Researcher: How does an antibody grip a surface where serines, exposed backbone and charged side chains lie among hydrophobic patches? That is the problem posed by this site on a MoaD/ThiS family protein from Nitrososphaerota.

The target sequence is: MITLKLLGSIKKYCGKESIIVHEKEIMISSIFSILYQNMSNSKHIDTENLLILINGVDLSISGNGKKIKSGDIVTIANLVHGG

The starting heavy and light variable domains, each numbered sequentially, are: VH: DVQLQESGPSLVKPSQTLSLTCSVTGDSVSRGFWSWIRKFPGNRLEYMGYVDGGGGTDYNPSLKSRISITRDTSKNQYYLDLNSVTTEDTATYYCANWLGTYWGQGTLVTVSA VL: DIVLTQSPATLSVTPGNSVSLSCRASQSVGGNLHWYQQKSHESPRLLIKYAAYPNSGIPSRFSGSGSGTDFTLSINSVETEDFGMYFCQQDYTEPETFGGGTKLEIK

Here is the predicted structure of the unmutated complex.
């Protein structure tokens, strides 16, 4: 199983601290589909401004591609534009 | 403001390697996922593969033996190399980010003798 | 590979009328279905992501629906700038694939 840990505003919009995905493997794009399905107001997801960590490693620099496998812990938060 | 721009030859001979460059401004290729897509005559689109910010790749299995996608973070560019081309590789080649929100203008590459 | 079948292949419409474009997947893609517009001599433009969620800046006359295998792009009150090709794309499983397209043209 894959564990999605939701932080900050993502946790608030989904009303959950985590989501368990019962799959052996998913494409990263499925994270956004799952988030939209679990939100009361999907207009607040800016897919360009999400931080996604796979087992603590930033997905966008990991070198591990777009796949998430069973046993992975995925951390998801909005990147906050500091003011 | 993110911009992608393809560059490279417009004519390649059969059996040669097709090599293209995507220049990225407004974002860094050191993070994210950077894709190549091509459009054949007749409007058929094919997803070719990507390179991520860490240099990891994944390719369409139909191309796996012939394709290489790499990046150069100091130049903020990523590249397509397609080996052993045939006339069936004639297409318009696009670079795009993973989510498909930014695309280059496309470059037509013709493979002919 | 997941085959995306778009219908109709060509759709002729008078500006001001509404249309629906179909995309059918050969197996379930969940909600991982996206719609692109491509006008002559332009790059593809993302319209609708994840079946139903408009991309930033997309006019409200565009909407999407569906899940699993059957998806629809709707254009309410077609404008002259809307004519061109429309493609669906899935990224549920590798390789990512595109539909064959629907050409929207003036009647």
């Amino acid at each position: 199983m894959i564990t999605l840990k939701l932080l900050g505003s993502i946790k608030k919009y989904c009303g959950k601290e985590s989501i368990i995905v019962h799959e052996k493997e998913i494409m990263i794009s499925s994270i956004f589909s799952i988030l939209y399905q679990n939100m009361s107001n999907s207009k607040h997801i800016d897919t360009e401004n999400l931080l996604i960590l796979i087992n603590g490693v930033d997905l966008s620099i990991s070198g591990n591609g777009k796949k998430i496998k069973s046993g992975d812990i995925v951390t998801i938060a909005n990147l906050v534009h500091g003011g | 403001d993110v911009q992608l721009q393809e560059s490279g030859p417009s004519l390649v001979k059969p059996s040669q390697t097709l090599s293209l460059t995507c220049s990225v401004t407004g974002d860094s290729v050191s993070r994210g996922f950077w894709s190549w897509i091509r459009k054949f005559p007749g409007n058929r689109l094919e997803y070719m593969g990507y390179v991520d910010g860490g240099g990891g790749t994944d390719y369409n299995p139909s191309l796996k033996s012939r394709i290489s996608i790499t990046r150069d973070t100091s130049k903020n560019q990523y590249y397509l190399d397609l080996n052993s081309v045939t006339t069936e590789d004639t297409a318009t080649y696009y670079c795009a980010n993973w989510l498909g929100t930014y695309w280059g203008q496309g470059t037509l590459v013709t493979v002919s003798a | 590979d997941i085959v995306l079948t778009q219908s109709p292949a060509t759709l002729s419409v008078t500006p001001g009328n509404s249309v629906s474009l179909s995309c059918r997947a050969s197996q379930s893609v969940g909600g991982n279905l996206h719609w692109y517009q491509q006008k002559s001599h332009e790059s593809p433009r993302l319209l609708i992501k994840y079946a139903a969620y408009p991309n930033s800046g997309i006019p409200s006359r565009f909407s999407g629906s569906g899940s699993g295998t059957d998806f629809t792009l709707s254009i309410n009150s077609v404008e002259t700038e809307d004519f061109g090709m429309y493609f669906c794309q899935q990224d549920y499983t590798e390789p990512e694939t595109f539909g064959g397209g629907t050409k929207l043209e003036i009647k």

Modeller: Polar groups give up water on binding and need new partners, while hydrophobic patches need a close fit. Every structure and outcome here comes from prediction, with no binding measured.

Researcher: What verdict would you give heavy N97K with light N32Y?

Modeller: Very unfavourable; predicted binding falls sharply. In the starting design, heavy Asn97 grazes target Glu48, and light Asn32 hydrogen-bonds to target Ser29 and Ser30. The candidate has no reliable pose, so I cannot describe new contacts or blame either replacement alone.

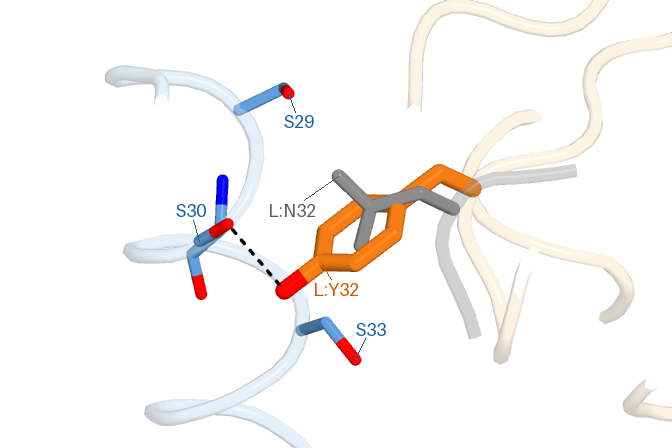
Light N32Y beside target Ser29, Ser30 and Ser33, with the old side chain gray, the new one orange and target residues blue. Only one of the repeated predictions is pictured each time, with dashes for its possible hydrogen bonds; some don't hold up in repeat predictions, and the text doesn't count them.

Researcher: True or false: heavy R31S with light E94M changes binding very little.

Modeller: False; predicted binding deteriorates greatly. Heavy Arg31 forms a salt bridge with target Asp58 and a hydrogen bond to Ser60, while light Glu94 pairs with target Lys67 and rests against Met27. The new serine and methionine only skim the surface. Losing charge pairing probably matters, though the replacements' shares cannot be separated.

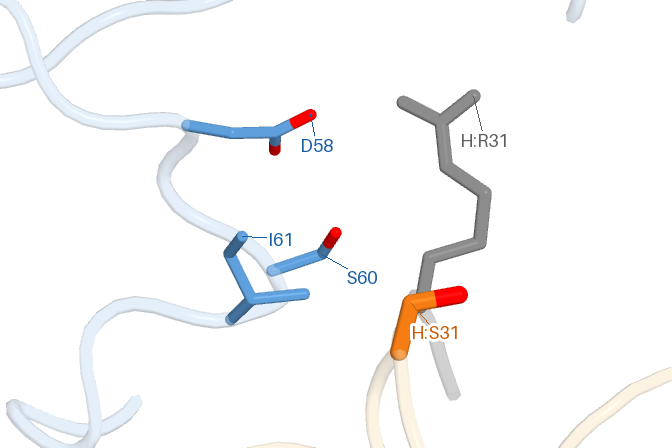
Heavy R31S near target Asp58, Ser60 and Ile61.

Researcher: Rate heavy L99M, in CDR-H3: helps, hurts, or neutral?

Modeller: Neutral, by prediction. Leucine hardly reaches target Thr47, whereas methionine lies against both Thr47 and Glu48. Extra nonpolar contact seems to earn little on this polar patch, and the starting design remains the running best.

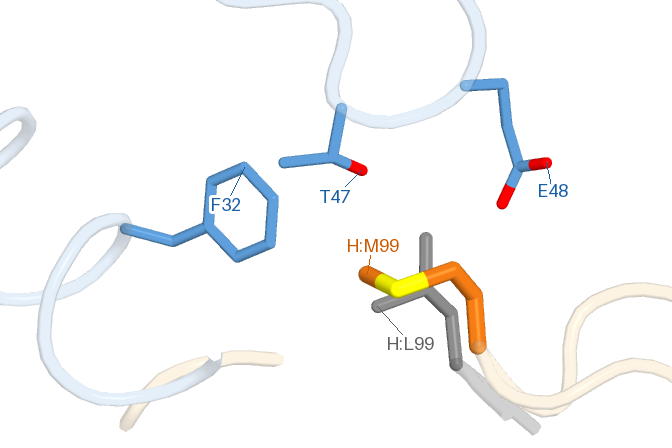
Heavy L99M with target Phe32, Thr47 and Glu48.

Researcher: Would heavy L99Q be preferred over the running best?

Modeller: Yes, it is predicted to bind better. Glutamine settles against target Thr47 and hydrogen-bonds to both its side chain and its backbone. Neither leucine nor methionine offers an amide, so polar pairing is the likely benefit. This candidate becomes the running best.

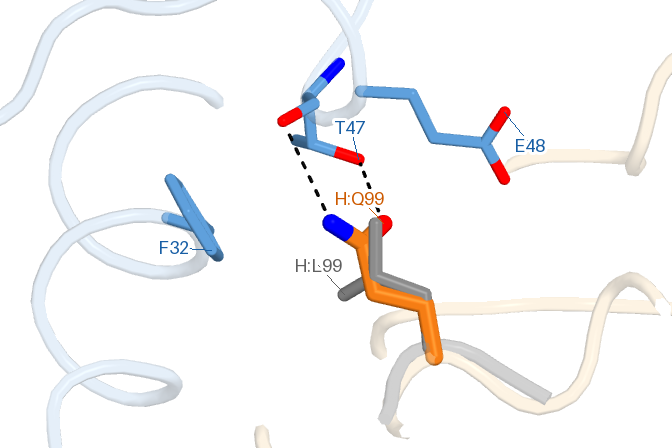
Heavy L99Q with target Phe32, Thr47 and Glu48.

Researcher: How would heavy F33T, in CDR-H1, change engagement?

Modeller: It greatly weakens modelled engagement. The phenylalanine ring covers target Leu59, Ser60, Gly65 and Lys66, but threonine reaches only Lys66. Heavy Gln99 also loses its hold on target Thr47. The ring may both fill this space and steady the surrounding interface.

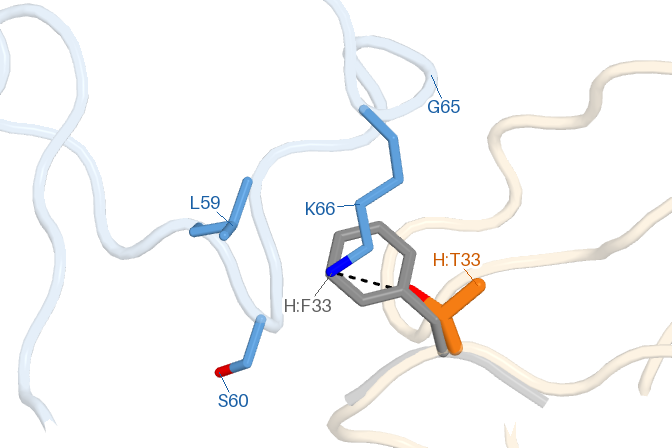
Heavy F33T among target Leu59, Ser60, Gly65 and Lys66.

Researcher: What is your verdict on light Y50W, in CDR-L2?

Modeller: Neutral; predicted binding is flat. Tyrosine lies along target Ser29, Phe32, Ser33 and Tyr36. Tryptophan keeps those contacts, reaches Thr47 and hydrogen-bonds to Ser29, but light Asp91 loses its backbone hydrogen bond to that serine. The gains and loss may cancel, and tyrosine stays.

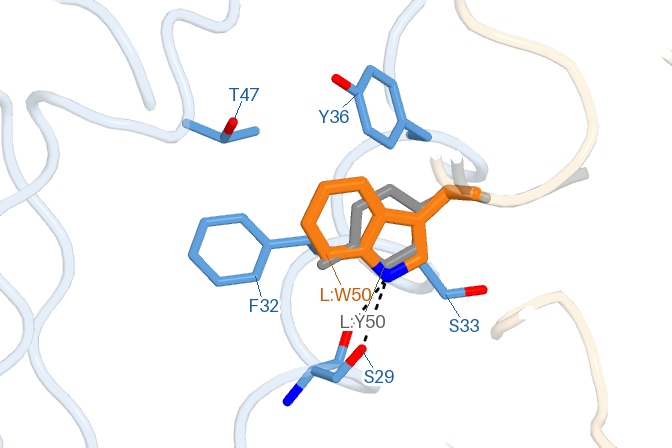
Light Y50W with target Ser29, Phe32, Ser33, Tyr36 and Thr47.

Researcher: True or false: heavy G100F makes very little difference.

Modeller: False; predicted binding improves. Neither residue makes lasting contact with the target. Elsewhere, heavy Gln99 gains contact with target Phe32, and heavy Gly32 and light Lys49 gain hydrogen bonds to target Ser60 and Tyr36 respectively, although heavy Tyr50 loses some contact. Replacing flexible glycine may steady CDR-H3, but that is an inference. Heavy Phe100 joins Gln99 in the running best.

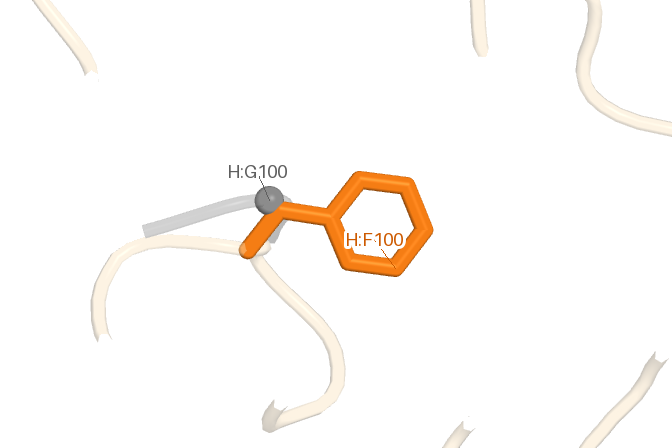
Heavy G100F, with no target residue close enough to be drawn.

Researcher: Does heavy N97R with light N32Y help, hurt, or do neither?

Modeller: It hurts badly in the prediction. Heavy Asn97 brushes target Glu48 and light Asn32 bonds to target Ser29 and Ser30, but the candidate finds no dependable pose. Both pairs containing light N32Y fare poorly, yet both also put a long, positive side chain at heavy 97, so the cause remains open.

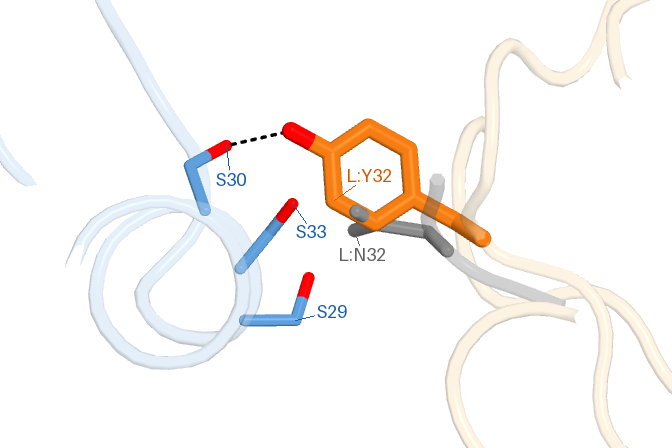
Light N32Y beside target Ser29, Ser30 and Ser33.

Researcher: Would you prefer heavy F33V to the running best?

Modeller: No, the running best is expected to bind far better. Valine gives up the ring's contacts with target Leu59, Ser60 and Gly65 and scarcely meets Lys66. Hydrogen bonds from heavy Gly32 and Gly53 to target Ser60 also go. Since nonpolar valine suffers as threonine does, the ring's size and shape probably matter beyond hydrophobicity alone.

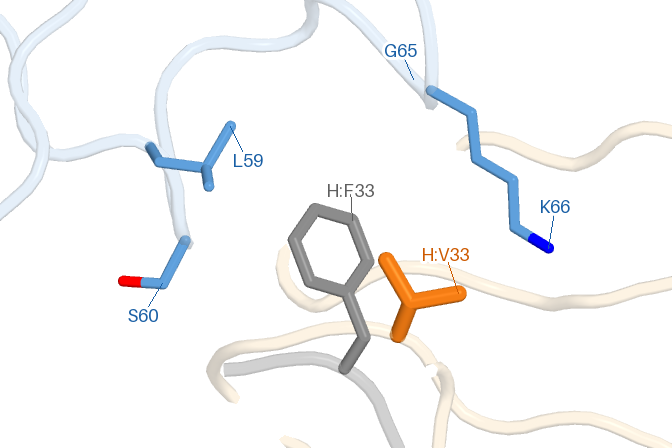
Heavy F33V among target Leu59, Ser60, Gly65 and Lys66.

Researcher: How would light N55Q with light P95L affect engagement?

Modeller: They strengthen predicted engagement. These positions, in CDR-L2 and CDR-L3, have no steady target contact before or after. Light Lys49 gains packing against target Tyr36, but the contacts do little to explain the result or divide the credit. Both replacements enter the running best.

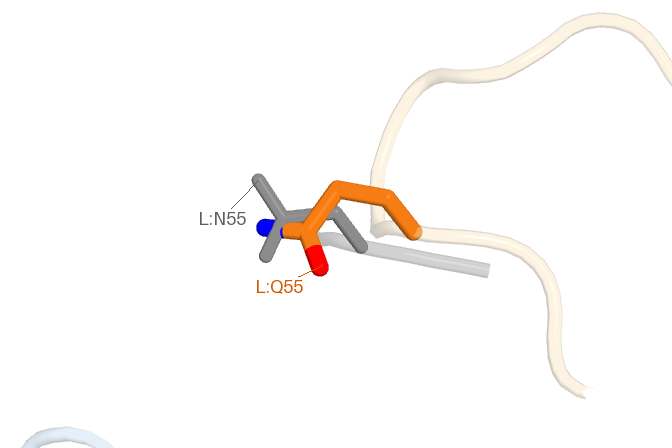
Light N55Q, with no target residue near enough to be drawn.

Researcher: What verdict does light N32W get on its own?

Modeller: Strongly unfavourable; computed binding drops. The CDR-L1 asparagine hydrogen-bonds to target Ser29 and Ser30, and with tryptophan no trustworthy pose emerges. A bulky ring probably cannot fit where the small amide does. That makes light N32Y a plausible contributor to the earlier losses, without proving it.

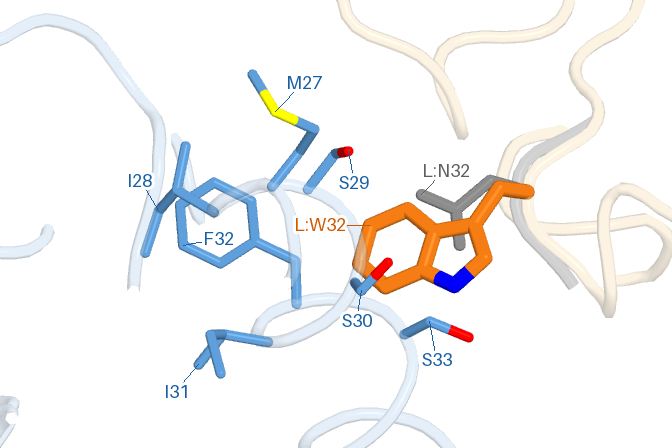
Light N32W, laid onto the earlier design's pose, near target Ser29, Ser30 and their neighbours.

Researcher: True or false: light D91Y, in CDR-L3, leaves binding much as it is.

Modeller: False; modelled binding deteriorates severely. Tyrosine keeps the packing and the backbone hydrogen bond with target Ser29, but loses the bond made by aspartate's side chain. Light Asn32 also lets go of target Ser30. These serines appear to suit compact polar partners.

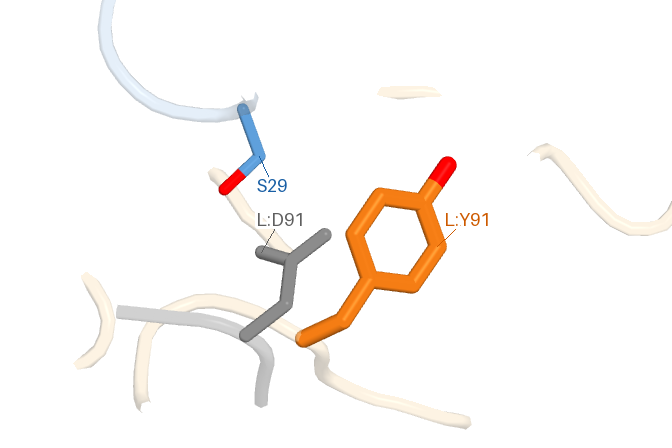
Light D91Y beside target Ser29.

Researcher: How do you rate heavy Y50W, in CDR-H2?

Modeller: Neutral in the prediction. Tyrosine rests against target Lys66, and tryptophan preserves that while extending to Gly65. Either ring can presumably cover the lysine's hydrocarbon stem. The running best keeps tyrosine.

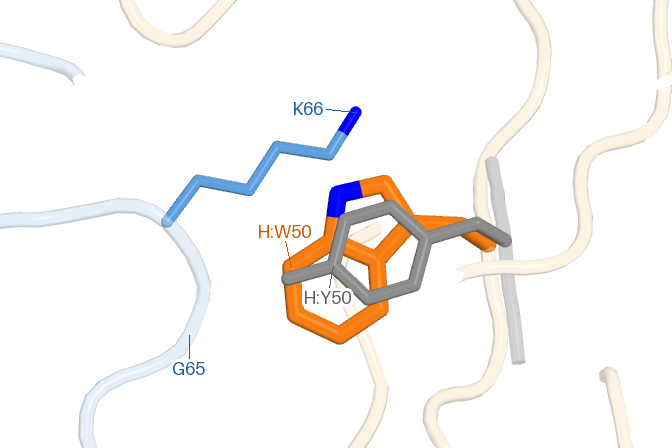
Heavy Y50W with target Gly65 and Lys66.

Researcher: Would reverting with light Q55N be preferred?

Modeller: No; neither version is predicted to bind better. Neither residue holds the target directly. Light Lys49 gains a salt bridge to target Asp46, while heavy Asn97 and Thr101 lose hydrogen bonds to target Glu48. Because this candidate retains light Leu95, P95L probably supplies the earlier pair's gain, by a route the contacts do not reveal. Light Gln55 stays.

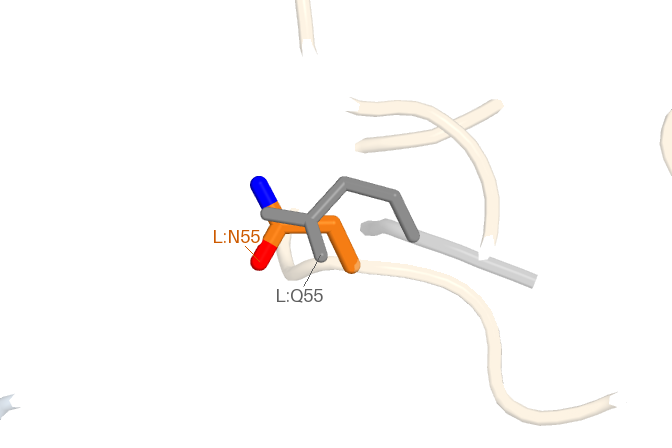
Light Q55N, with no target residue within drawing range.

Researcher: What would heavy Y50R do to engagement?

Modeller: It weakens computed engagement drastically. Arginine still lies against target Lys66, as tyrosine does, but brings a positive charge close to the lysine's own. Repulsion is the likely cost, and would explain why uncharged tryptophan is tolerated here.

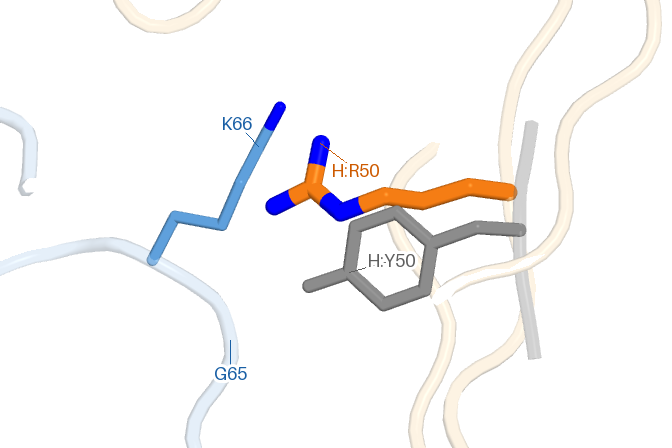
Heavy Y50R with target Gly65 and Lys66.

Researcher: What is the verdict on heavy D52L, also in CDR-H2?

Modeller: Unfavourable; predicted binding goes down. Aspartate hydrogen-bonds to the backbone of target Gly63. Leucine touches Ser60, Gly63 and Gly65 but cannot make that bond, and the backbone link between heavy Gly53 and target Ser60 disappears too. This glycine-rich loop seems to value a polar partner over broader nonpolar contact.

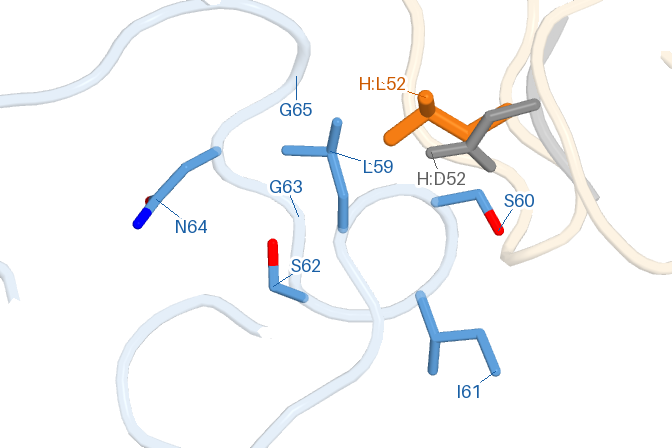
Heavy D52L along the target loop from Leu59 to Gly65.

Researcher: True or false: heavy Q99H changes binding very little.

Modeller: True, as predicted. Histidine keeps glutamine's contacts with target Phe32, Thr47 and Glu48 and the hydrogen bond to Thr47's backbone, but drops the bond to its side chain. That backbone bond may be what separates both residues from leucine and methionine. Glutamine stays.

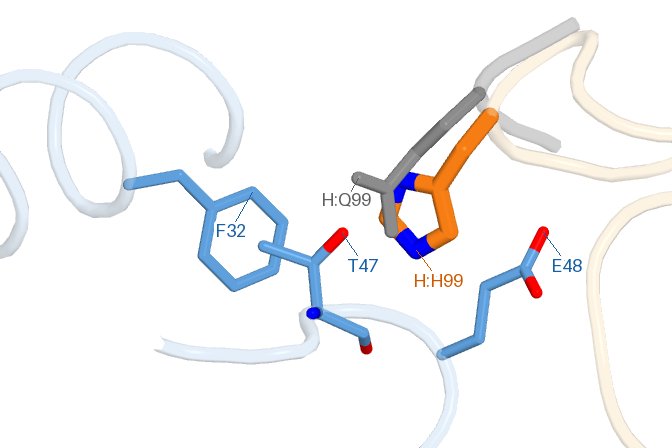
Heavy Q99H with target Phe32, Thr47 and Glu48.

Researcher: Which design comes out best overall?

Modeller: The one carrying heavy L99Q and G100F with light N55Q and P95L. It is predicted to bind far better than the start, with a confidently modelled interface.

Its sequences are: VH: DVQLQESGPSLVKPSQTLSLTCSVTGDSVSRGFWSWIRKFPGNRLEYMGYVDGGGGTDYNPSLKSRISITRDTSKNQYYLDLNSVTTEDTATYYCANWQFTYWGQGTLVTVSA VL: DIVLTQSPATLSVTPGNSVSLSCRASQSVGGNLHWYQQKSHESPRLLIKYAAYPQSGIPSRFSGSGSGTDFTLSINSVETEDFGMYFCQQDYTELETFGGGTKLEIK

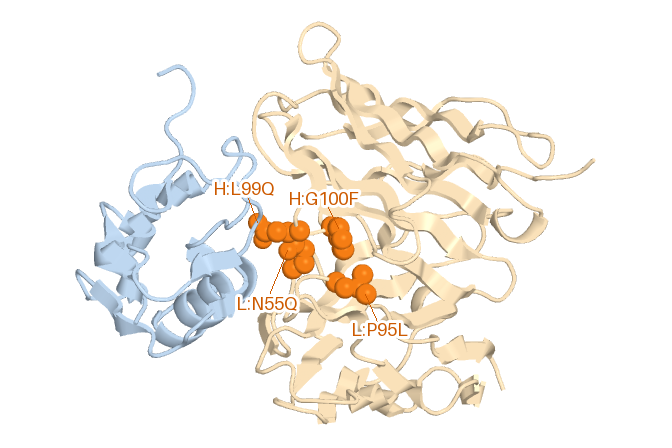
The whole final complex, with the target pale blue, the binder pale orange and side chains that differ from the start as orange spheres.

Researcher: So what does this target want from a binder?

Modeller: The predictions favour aromatic cover combined with well-placed polar groups. Heavy 33 needs a broad ring over target Leu59, Ser60, Gly65 and Lys66. Tyrosine or tryptophan suits both heavy 50, against target Lys66, and light 50, along the helix bearing target Phe32 and Tyr36. Heavy Trp98 also sits against target Ile28, Phe32, Leu59 and Lys66, though no candidate tests it.

For polar contacts, they favour compact light Asn32 and Asp91 at the target's Ser29 and Ser30 patch, heavy Asp52 at target Gly63, and glutamine or histidine at heavy 99 for the backbone of target Thr47. Heavy Arg31 and light Glu94, tested only together, pair with target Asp58 and Lys67, and the untested light Glu96 pairs with target Lys66. Away from direct contact, heavy Phe100 and probably light Leu95 are worth keeping.

They argue against shrinking heavy Phe33, crowding the target's serines with rings, placing positive charge beside target Lys66, or trading hydrogen bonds and salt bridges for nonpolar contact.